# Shaping a minibinder against a GatB/YqeY domain

The target is a GatB/YqeY domain-containing protein from a candidate division Zixibacteria bacterium, or possibly one domain of it. Its binding site is a helical surface that mixes hydrophobic side chains with lysine and arginine.

Target sequence: MSLLERINDDLVKALKGGDKAAALTLRGLKSDFKYYQIDKKLESLTDQDVIAVMTTAAKKRRDSIEQFQTGGRADLVAKETRELEIILQYLPPPLTAEELEAAVKEAIAETGAAGPGDMGKVMKVIVPKLQGKADGKVIKDAVMRLLTAR

Starting minibinder, 64 residues: MSPEERLAYFEEAADKLARYLRKYGKSPHAKILMKLFDNYVDNDSEESLREFLRKFREYEREER

The two are predicted to dock like this:
């Protein structure tokens, strides 16, 4: 079953169960998928396309949570957090610290990187491999840390 | 309206918007249709769906 088919099934379930937050979130994702499909001129979406759209939607919610926390709006934080949780259930699990470290070590070995000056070539290899599993800043920090450690 | 019917109407409306935007995406009517569709997404009501469909049919005829 594709991710899109799973999302469609879950939207029907949310409507049947009266889960307004889930239904609104999933309808919003389907809207995002349609706009992405139009923008990229795609006849259909792969699971990779769906993951890319949902990764962006998750980042948007994280940014909103930060802004609402700063503004003292606990009610809006709770709403955005619930929506984020719904989106995250479809994304691959994030890497553990151990998994991230192993992936970075592999990329360093593959590129032959010797130190921080080689950051760019490591990032070129690892960022595409970890899209959706770790944030770019988290990857960058891990690469720099391992290139400077010995 | 059943949950299955609500999903089907949503998909049909999204497909109509997609076709319109592919043909007439630069038309000023395209922005209005996108706003009406987004309102339908947010409100999930028969009224908002009917308003989107009414304007879709009107504007599609005008673009010919």
């Amino acid at each position: 079953m594709s991710l899109l088919e799973r999302i469609n099934d879950d939207l029907v379930k949310a409507l049947k169960g009266g889960d307004k937050a889930a239904a609104l979130t999933l309808r919003g994702l389907k809207s995002d998928f349609k706009y992405y499909q139009i923008d990229k001129k795609l006849e259909s979406l792969t699971d990779q396309d769906v993951i890319a759209v949902m990764t962006t939607a998750a980042k948007k919610r994280r940014d909103s949570i930060e802004q609402f926390q700063t503004g003292g709006r606990a009610d809006l934080v709770a709403k955005e957090t619930r929506e984020l949780e719904i989106i995250l259930q479809y994304l691959p699990p994030p890497l553990t610290a151990e998994e991230l470290e192993a992936a970075v070590k592999e990329a360093i070995a593959e590129t032959g990187a010797a130190g921080p000056g080689d950051m760019g070539k490591v990032m070129k290899v690892i960022v595409p491999k970890l899209q959706g599993k770790a944030d770019g800043k988290v990857i960058k920090d891990a690469v720099m840390r391992l290139l400077t450690a010995r | 309206m059943s949950p299955e019917e609500r999903l089907a109407y949503f998909e049909e409306a999204a497909d109509k918007l997609a076709r319109y935007l592919r043909k007439y995406g630069k038309s000023p009517h395209a922005k209005i249709l996108m706003k009406l569709f987004d309102n339908y997404v947010d409100n999930d009501s028969e009224e908002s769906l009917r308003e989107f469909l009414r304007k879709f049919r009107e504007y599609e005829r005008e673009e010919r």

The binder meets the target with two helices and the loop after the second. Each variant is made from the running best and compared with it. All structures and outcomes here are computed predictions, untested by experiment.

## 1. E4G/Y40K

Binder E4, in the first helix, touches target V12 and forms a salt bridge with K16. Binder Y40, in the second, has a backbone hydrogen bond to target R27. After E4G/Y40K, is binding predicted to be more or less avid?

Prediction: far less avid. The variant cannot be placed reliably on the target. Glycine gives up the salt bridge and tends to loosen helices, while lysine adds positive charge near an arginine. Either could be responsible.

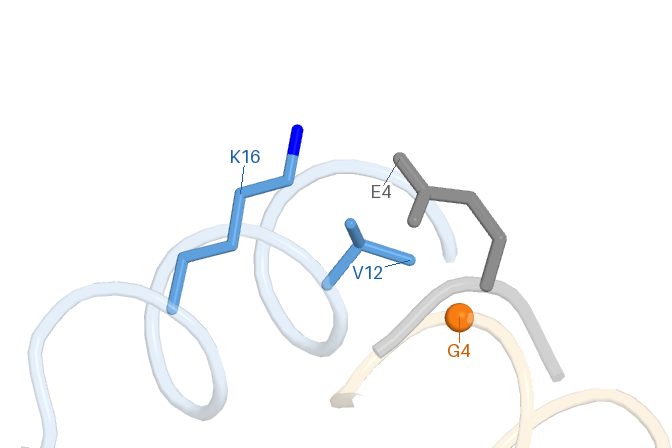
E4G laid onto the earlier pose near target V12 and K16, with the old side chain gray, the new one orange and target residues blue. Dashes in these pictures mark polar contacts in a single prediction; the text goes by what most predictions agree on, which may be fewer bonds.

## 2. V41I

Binder V41, in the second helix, rests against target R27 and S31, and its backbone hydrogen-bonds to R27. What does V41I do to the modelled strength of the complex?

Prediction: weakens it greatly. No dependable pose emerges. Isoleucine is only one carbon larger, so this spot may have very little spare room.

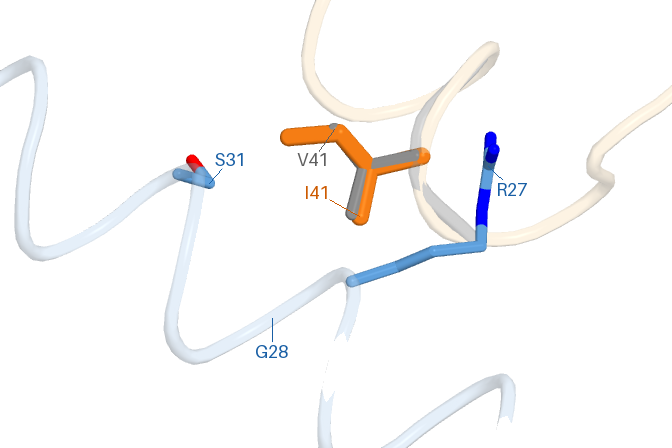
V41I laid onto the earlier pose near target R27, G28 and S31.

## 3. E11Y/D42V

Binder E11, in the first helix, hydrogen-bonds to target N8 and pairs with K30. Binder D42, in the second, grazes target L24. Should we expect E11Y/D42V to boost binding?

Prediction: no, expect a steep decline. The binder's placement becomes uncertain. Both mutations remove an acid facing a lysine-rich surface, and losing the K30 salt bridge is a plausible cost.

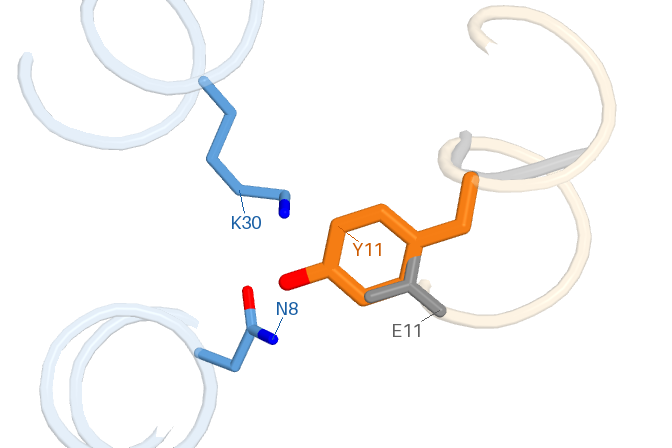
E11Y laid onto the earlier pose near target N8 and K30.

## 4. P3Y

Binder P3 starts the first helix, nestled against target V12, L15 and K16. Would you expect P3Y to destabilise the complex?

Prediction: yes, probably severely. There is no trustworthy pose to inspect. Proline is compact and suits the first turn of a helix, whereas tyrosine may be too bulky here.

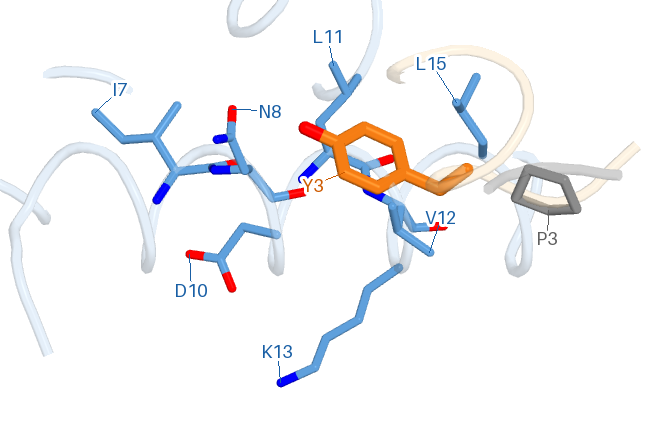
P3Y laid onto the earlier pose near target L11, V12 and L15.

## 5. V41W/D44S

Binder V41 lies against target R27 and S31, while binder D44, in the loop, touches R27 and forms a salt bridge with it. Is V41W/D44S predicted to bind more tightly or more loosely than the running best?

Prediction: much more loosely. Again the pose is unresolved. Crowding by tryptophan would fit the V41I result, though the loop mutation may contribute.

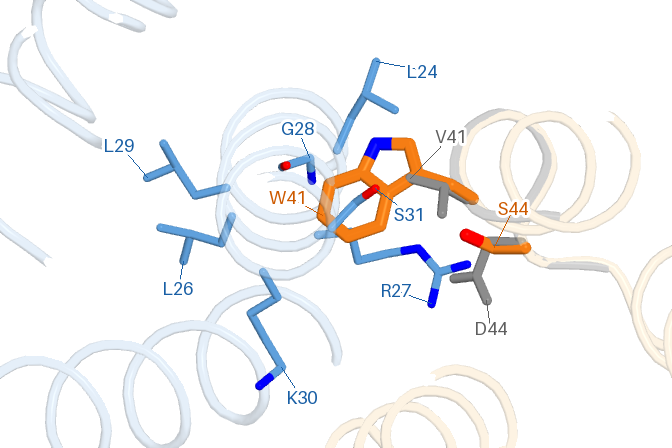
V41W/D44S laid onto the earlier pose near target L24, R27 and S31.

## 6. K26E

Binder K26 sits in the loop between the helices and makes no lasting target contact. Is predicted binding gained or reduced with K26E?

Prediction: sharply reduced. The binder finds no convincing position, and the old residue's contacts do not explain why. The starting design remains the running best.

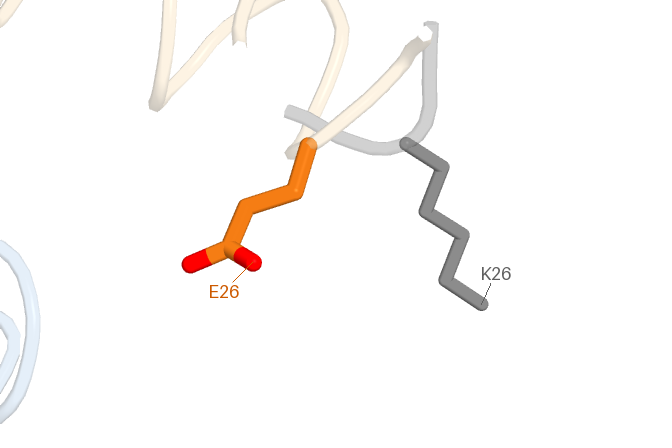
K26E laid onto the earlier pose, with no target residue close enough to draw.

## 7. R6Q/L7Y

In the binder's first helix, R6 touches target L15, and L7 touches target N8, V12 and K30. After R6Q/L7Y, is modelled binding more or less avid?

Prediction: more avid, it seems. Binder Q6 keeps the L15 contact, and Y7 settles against target L11 and V12. Elsewhere, binder L21 reaches target Y35, binder K26 pairs with target D39, and binder E4 leaves target V12.

The aromatic ring may cover the hydrophobic patch better, and removing arginine may ease repulsion from this basic site. Their shares cannot be separated, and both mutations are carried forward.

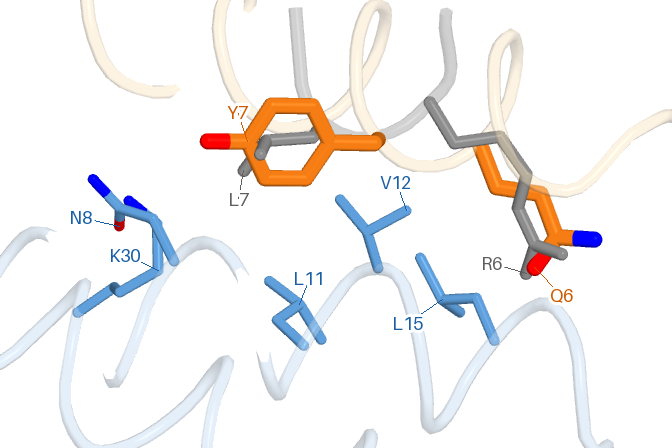
R6Q/L7Y with target N8, L11, V12, L15 and K30.

## 8. M34K/D44P

Binder M34, in the second helix, leans on target Y35, and binder D44 has its salt bridge to target R27. What does M34K/D44P do to the computed strength of the complex?

Prediction: strengthens it. Binder K34 still lies against Y35, and P44 contacts target L24 and R27. The gain comes despite losing the D44 and K26 salt bridges and the backbone hydrogen bonds from binder Y40 and V41 to R27.

Proline may stiffen the loop while supplying a nonpolar surface, and lysine's long stem can stand in for methionine. The pair joins the running best.

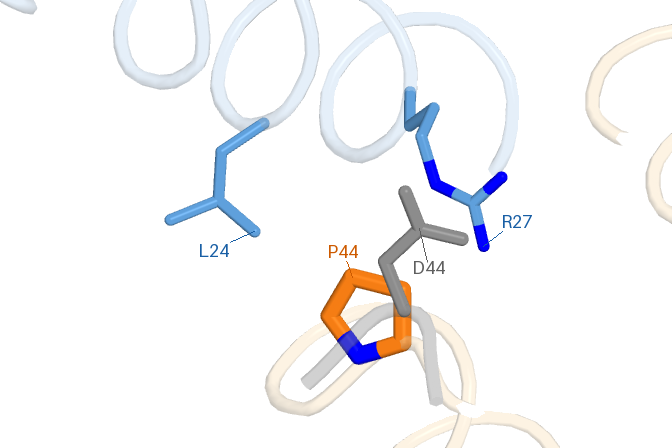
D44P with target L24 and R27.

## 9. A14L

Binder A14, midway along the first helix, only brushes target K34. Should we expect A14L to boost binding?

Prediction: yes, a boost is likely. Leucine reaches target S31 and K34, and binder F10 gains contact with target L11. Binder D15 loses its salt bridge to target K34, and binder R22 moves near that like charge.

The longer side chain probably fills space that alanine leaves empty, outweighing the poorer charge pairing. A14L is carried forward.

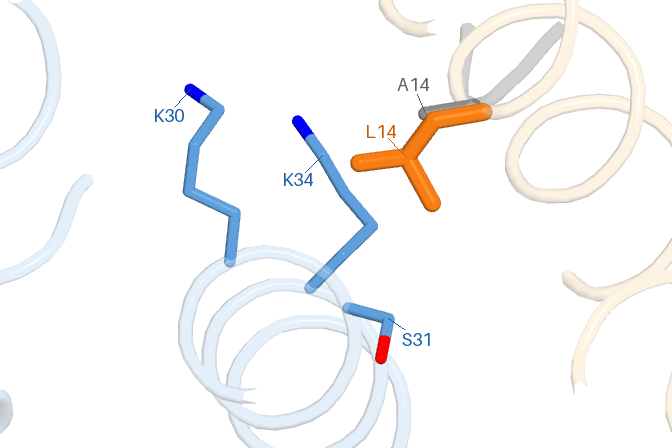
A14L with target K30, S31 and K34.

## 10. F10Y/E11K

In the first helix, binder F10 sits among target L11, R27 and K30, and binder E11 pairs with K30. Would you expect F10Y/E11K to destabilise the complex?

Prediction: yes, probably by a lot. No reliable pose remains. Lysine replaces an attraction to K30 with possible repulsion, and tyrosine brings a hydroxyl into a closely packed spot. Either or both may hurt.

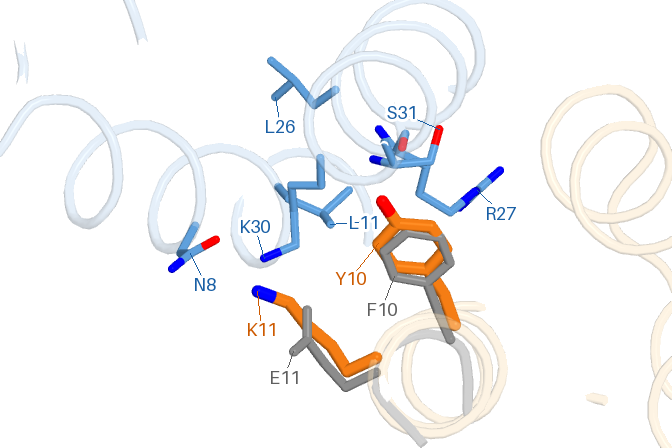
F10Y/E11K laid onto the earlier pose near target L11, R27 and K30.

## 11. A18G/D38R

Binder A18, in the first helix, touches target K34. Binder D38, in the second, lies against target Y35 and hydrogen-bonds to it. Is A18G/D38R predicted to bind more tightly or more loosely?

Prediction: neither; it binds about as well. Binder G18 skims target K34 and I38, while R38 hydrogen-bonds to target S31 and pairs with D32. Binder L14 and F37 also reach target K30 and S31, respectively. The new contacts may simply offset the old ones, and the variant is not kept.

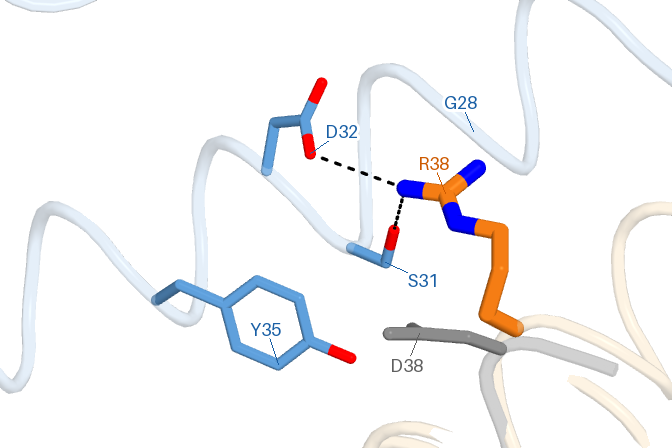
D38R with target S31, D32 and Y35.

## 12. A18V/K34Y

Binder A18 rests on target K34, and the binder's own K34 rests on target Y35. Is predicted binding gained or reduced with A18V/K34Y?

Prediction: greatly reduced. Yet binder V18 touches target K34 and I38, and binder Y34 keeps the Y35 contact, so the contacts offer little explanation. Valine's branching is less comfortable in a helix, and either larger residue might strain the fit.

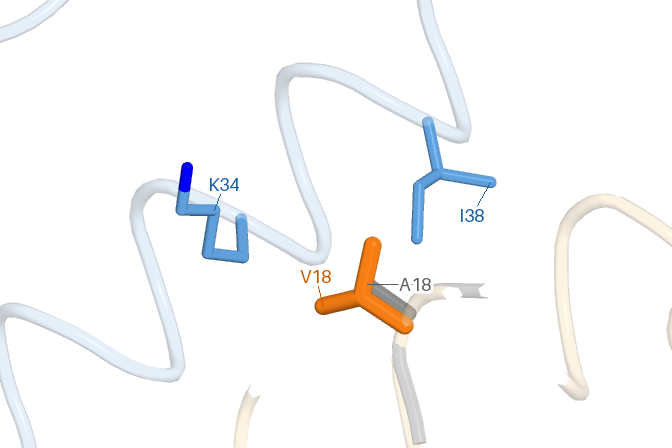
A18V with target K34 and I38.

## 13. L14Q/R22N

In the first helix, binder L14 touches target S31 and K34. Binder R22 touches target I38, close to the like-charged K34. After L14Q/R22N, is modelled binding more or less avid?

Prediction: apparently neither. Binder Q14 stays against target K34 and hydrogen-bonds to the backbone of K30, while N22 hardly reaches I38. Position 14 may need reach more than pure hydrophobicity, although removing the R22 charge could mask a cost. The running best stands.

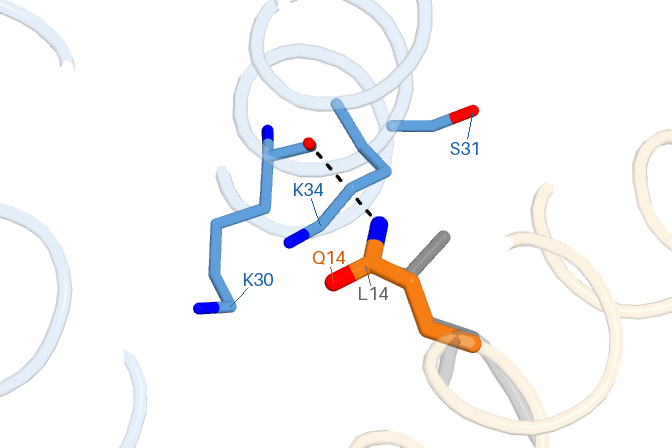
L14Q with target K30, S31 and K34.

## 14. Y7R/L21I

Binder Y7 covers target L11, V12 and L15. Further along the same helix, L21 meets target Y35 and I38. What does Y7R/L21I do to the predicted strength of the complex?

Prediction: weakens it substantially. Binder R7 keeps V12 and L15 but loses L11, and brings its positive charge near target K30. Binder I21 loses Y35, and P44 slips off target R27. Thinner hydrophobic contact and charge repulsion probably both matter.

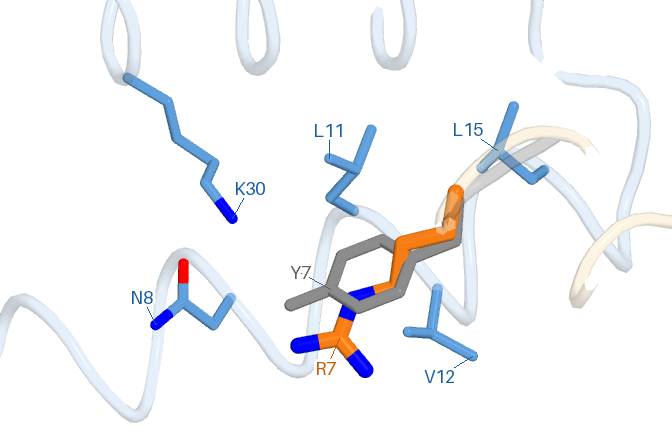
Y7R with target L11, V12, L15 and K30.

## 15. E4D/R22K

At opposite ends of the first helix, binder E4 pairs with target K16, and binder R22 touches target I38 near K34. Should we expect E4D/R22K to boost binding?

Prediction: no, expect little change. The shorter binder D4 loses the salt bridge, while K22 keeps the I38 contact. That peripheral bridge may be worth little, unless the change at position 22 compensates. Neither mutation is kept.

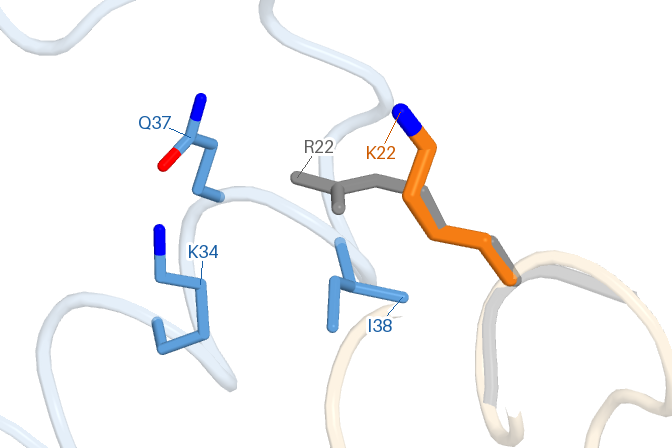
R22K with target K34, Q37 and I38.

## 16. Y7E/E11K

Binder Y7 lies across target L11, V12 and L15, and binder E11 forms a salt bridge with target K30. Would you expect Y7E/E11K to destabilise the complex?

Prediction: yes, it is likely destabilised. Binder E7 retains L15 and forms salt bridges with target R27 and K30, while K11 makes no steady contact. Binder P3, Q6 and F10 lose their contacts with target K16, L15 and L11, respectively. The new charge pairs apparently cannot repay the lost packing and the original bridge.

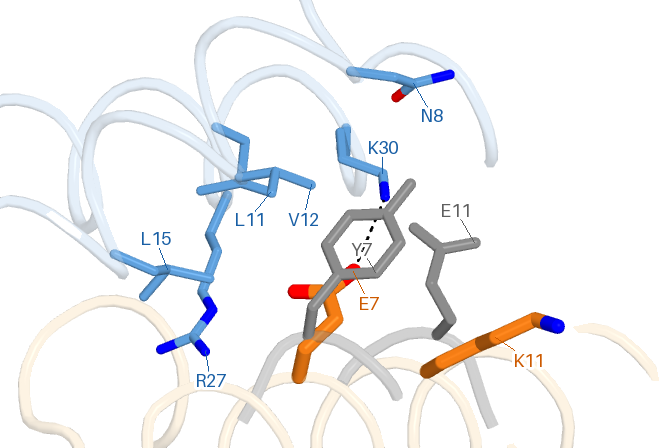
Y7E/E11K with target L11, V12, L15, R27 and K30.

## 17. D38R

Binder D38, in the second helix, touches and hydrogen-bonds to target Y35. Is D38R alone predicted to bind more tightly or more loosely than the running best?

Prediction: neither; it binds about as well. This time binder R38 sits near the like-charged target R61, and binder F37 gains contact with target S31. The hydrogen bond to Y35 looks dispensable, and arginine's different contacts in variant 11 suggest it has no fixed partner. The running best is unchanged.

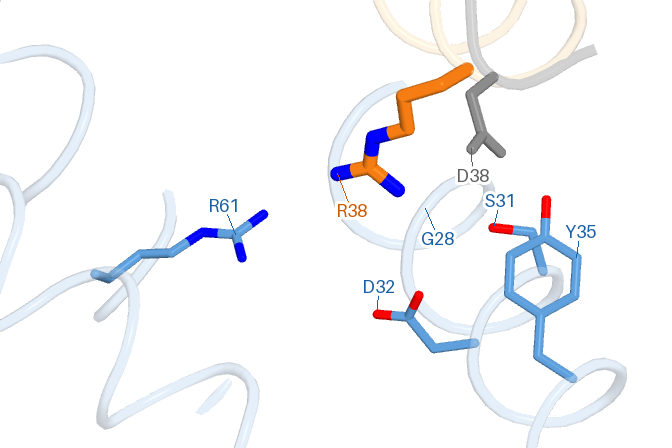
D38R with target S31, D32, Y35 and R61.

## 18. F10Y/D38E

Binder F10 is surrounded by target L11, R27 and K30, and binder D38 hydrogen-bonds to target Y35. Is predicted binding gained or reduced with F10Y/D38E?

Prediction: heavily reduced. Binder Y10 keeps those neighbours and even hydrogen-bonds to the backbone of R27, while E38 makes only a glancing contact with Y35.

Since position 38 tolerates arginine, suspicion falls on F10Y, which also appears in variant 10. Burying its hydroxyl may cost more than the hydrogen bond returns, though no variant tests it alone.

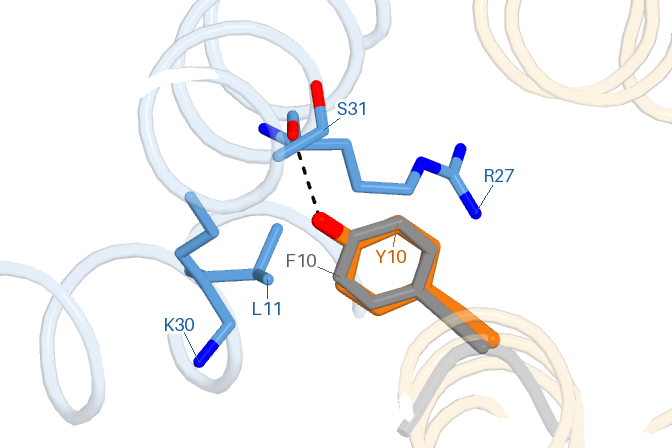
F10Y with target L11, R27, K30 and S31.

## 19. F10Q/L14W

Binder F10 contacts target L11, R27 and K30. One helical turn along, L14 contacts target S31 and K34. After F10Q/L14W, is modelled binding more or less avid?

Prediction: far less avid. Binder Q10 hydrogen-bonds to target R27 but leaves L11 and K30. Binder W14 spreads over target K34, Y35 and I38, while binder Y7 loses target L15 and A18 loses target K34. New polar contacts appear elsewhere, but they seem a poor trade for the phenyl ring, and tryptophan may displace its neighbours.

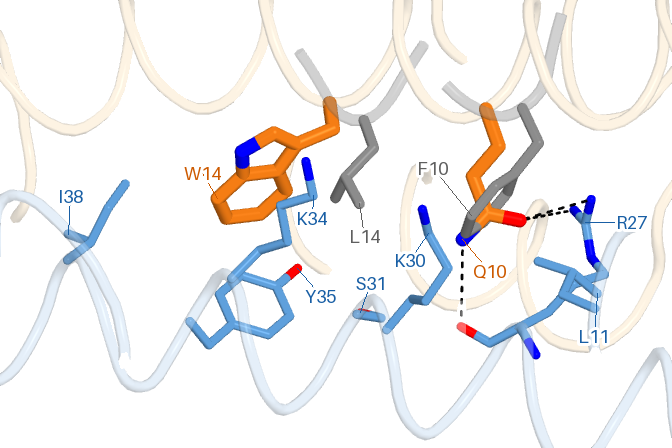
F10Q/L14W with target L11, R27, K30, K34, Y35 and I38.

## What this target wants

The overall best is variant 9, which carries R6Q/L7Y/A14L/M34K/D44P. It is predicted to bind far better than the starting design, with a confidently modelled interface.

Final sequence: MSPEEQYAYFEEALDKLARYLRKYGKSPHAKILKKLFDNYVDNPSEESLREFLRKFREYEREER

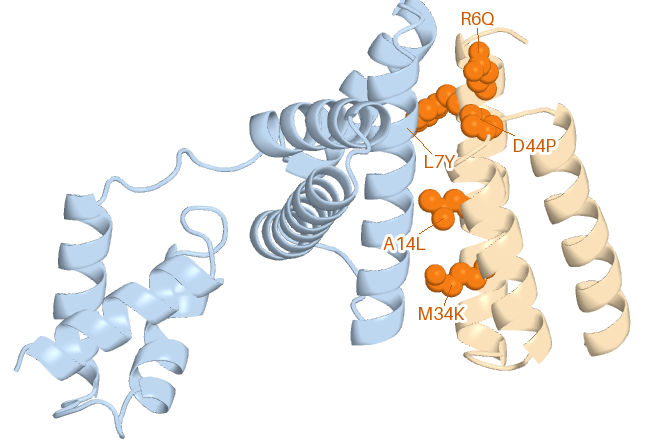
The final complex, with the target pale blue, the binder pale orange and side chains that differ from the start as orange spheres.

The predictions favor a closely fitted, largely nonpolar face on the binder's first helix. Compact P3 sits by target L15 and K16, aromatic Y7 covers L11, V12 and L15, and F10 fits among L11, R27 and K30. Position 14 favors a medium-sized side chain that reaches target K34, with leucine the best supported. Small A18 and L21 extend the face toward target Y35 and I38. Among the charged residues, binder E11 opposite target K30 looks worth keeping.

Beyond that helix, the predictions favor valine at binder position 41 and, as a pair, K34 against target Y35 with P44 against target R27. Binder positions 4, 22 and 38 accept some substitutions.

They argue against extra bulk at binder positions 3 and 41 and against K26E. From paired mutations, they also caution against charge at 7, polar groups at 10 and lysine at 11. On this surface, added hydrogen bonds and salt bridges do not appear to make up for a poorer fit.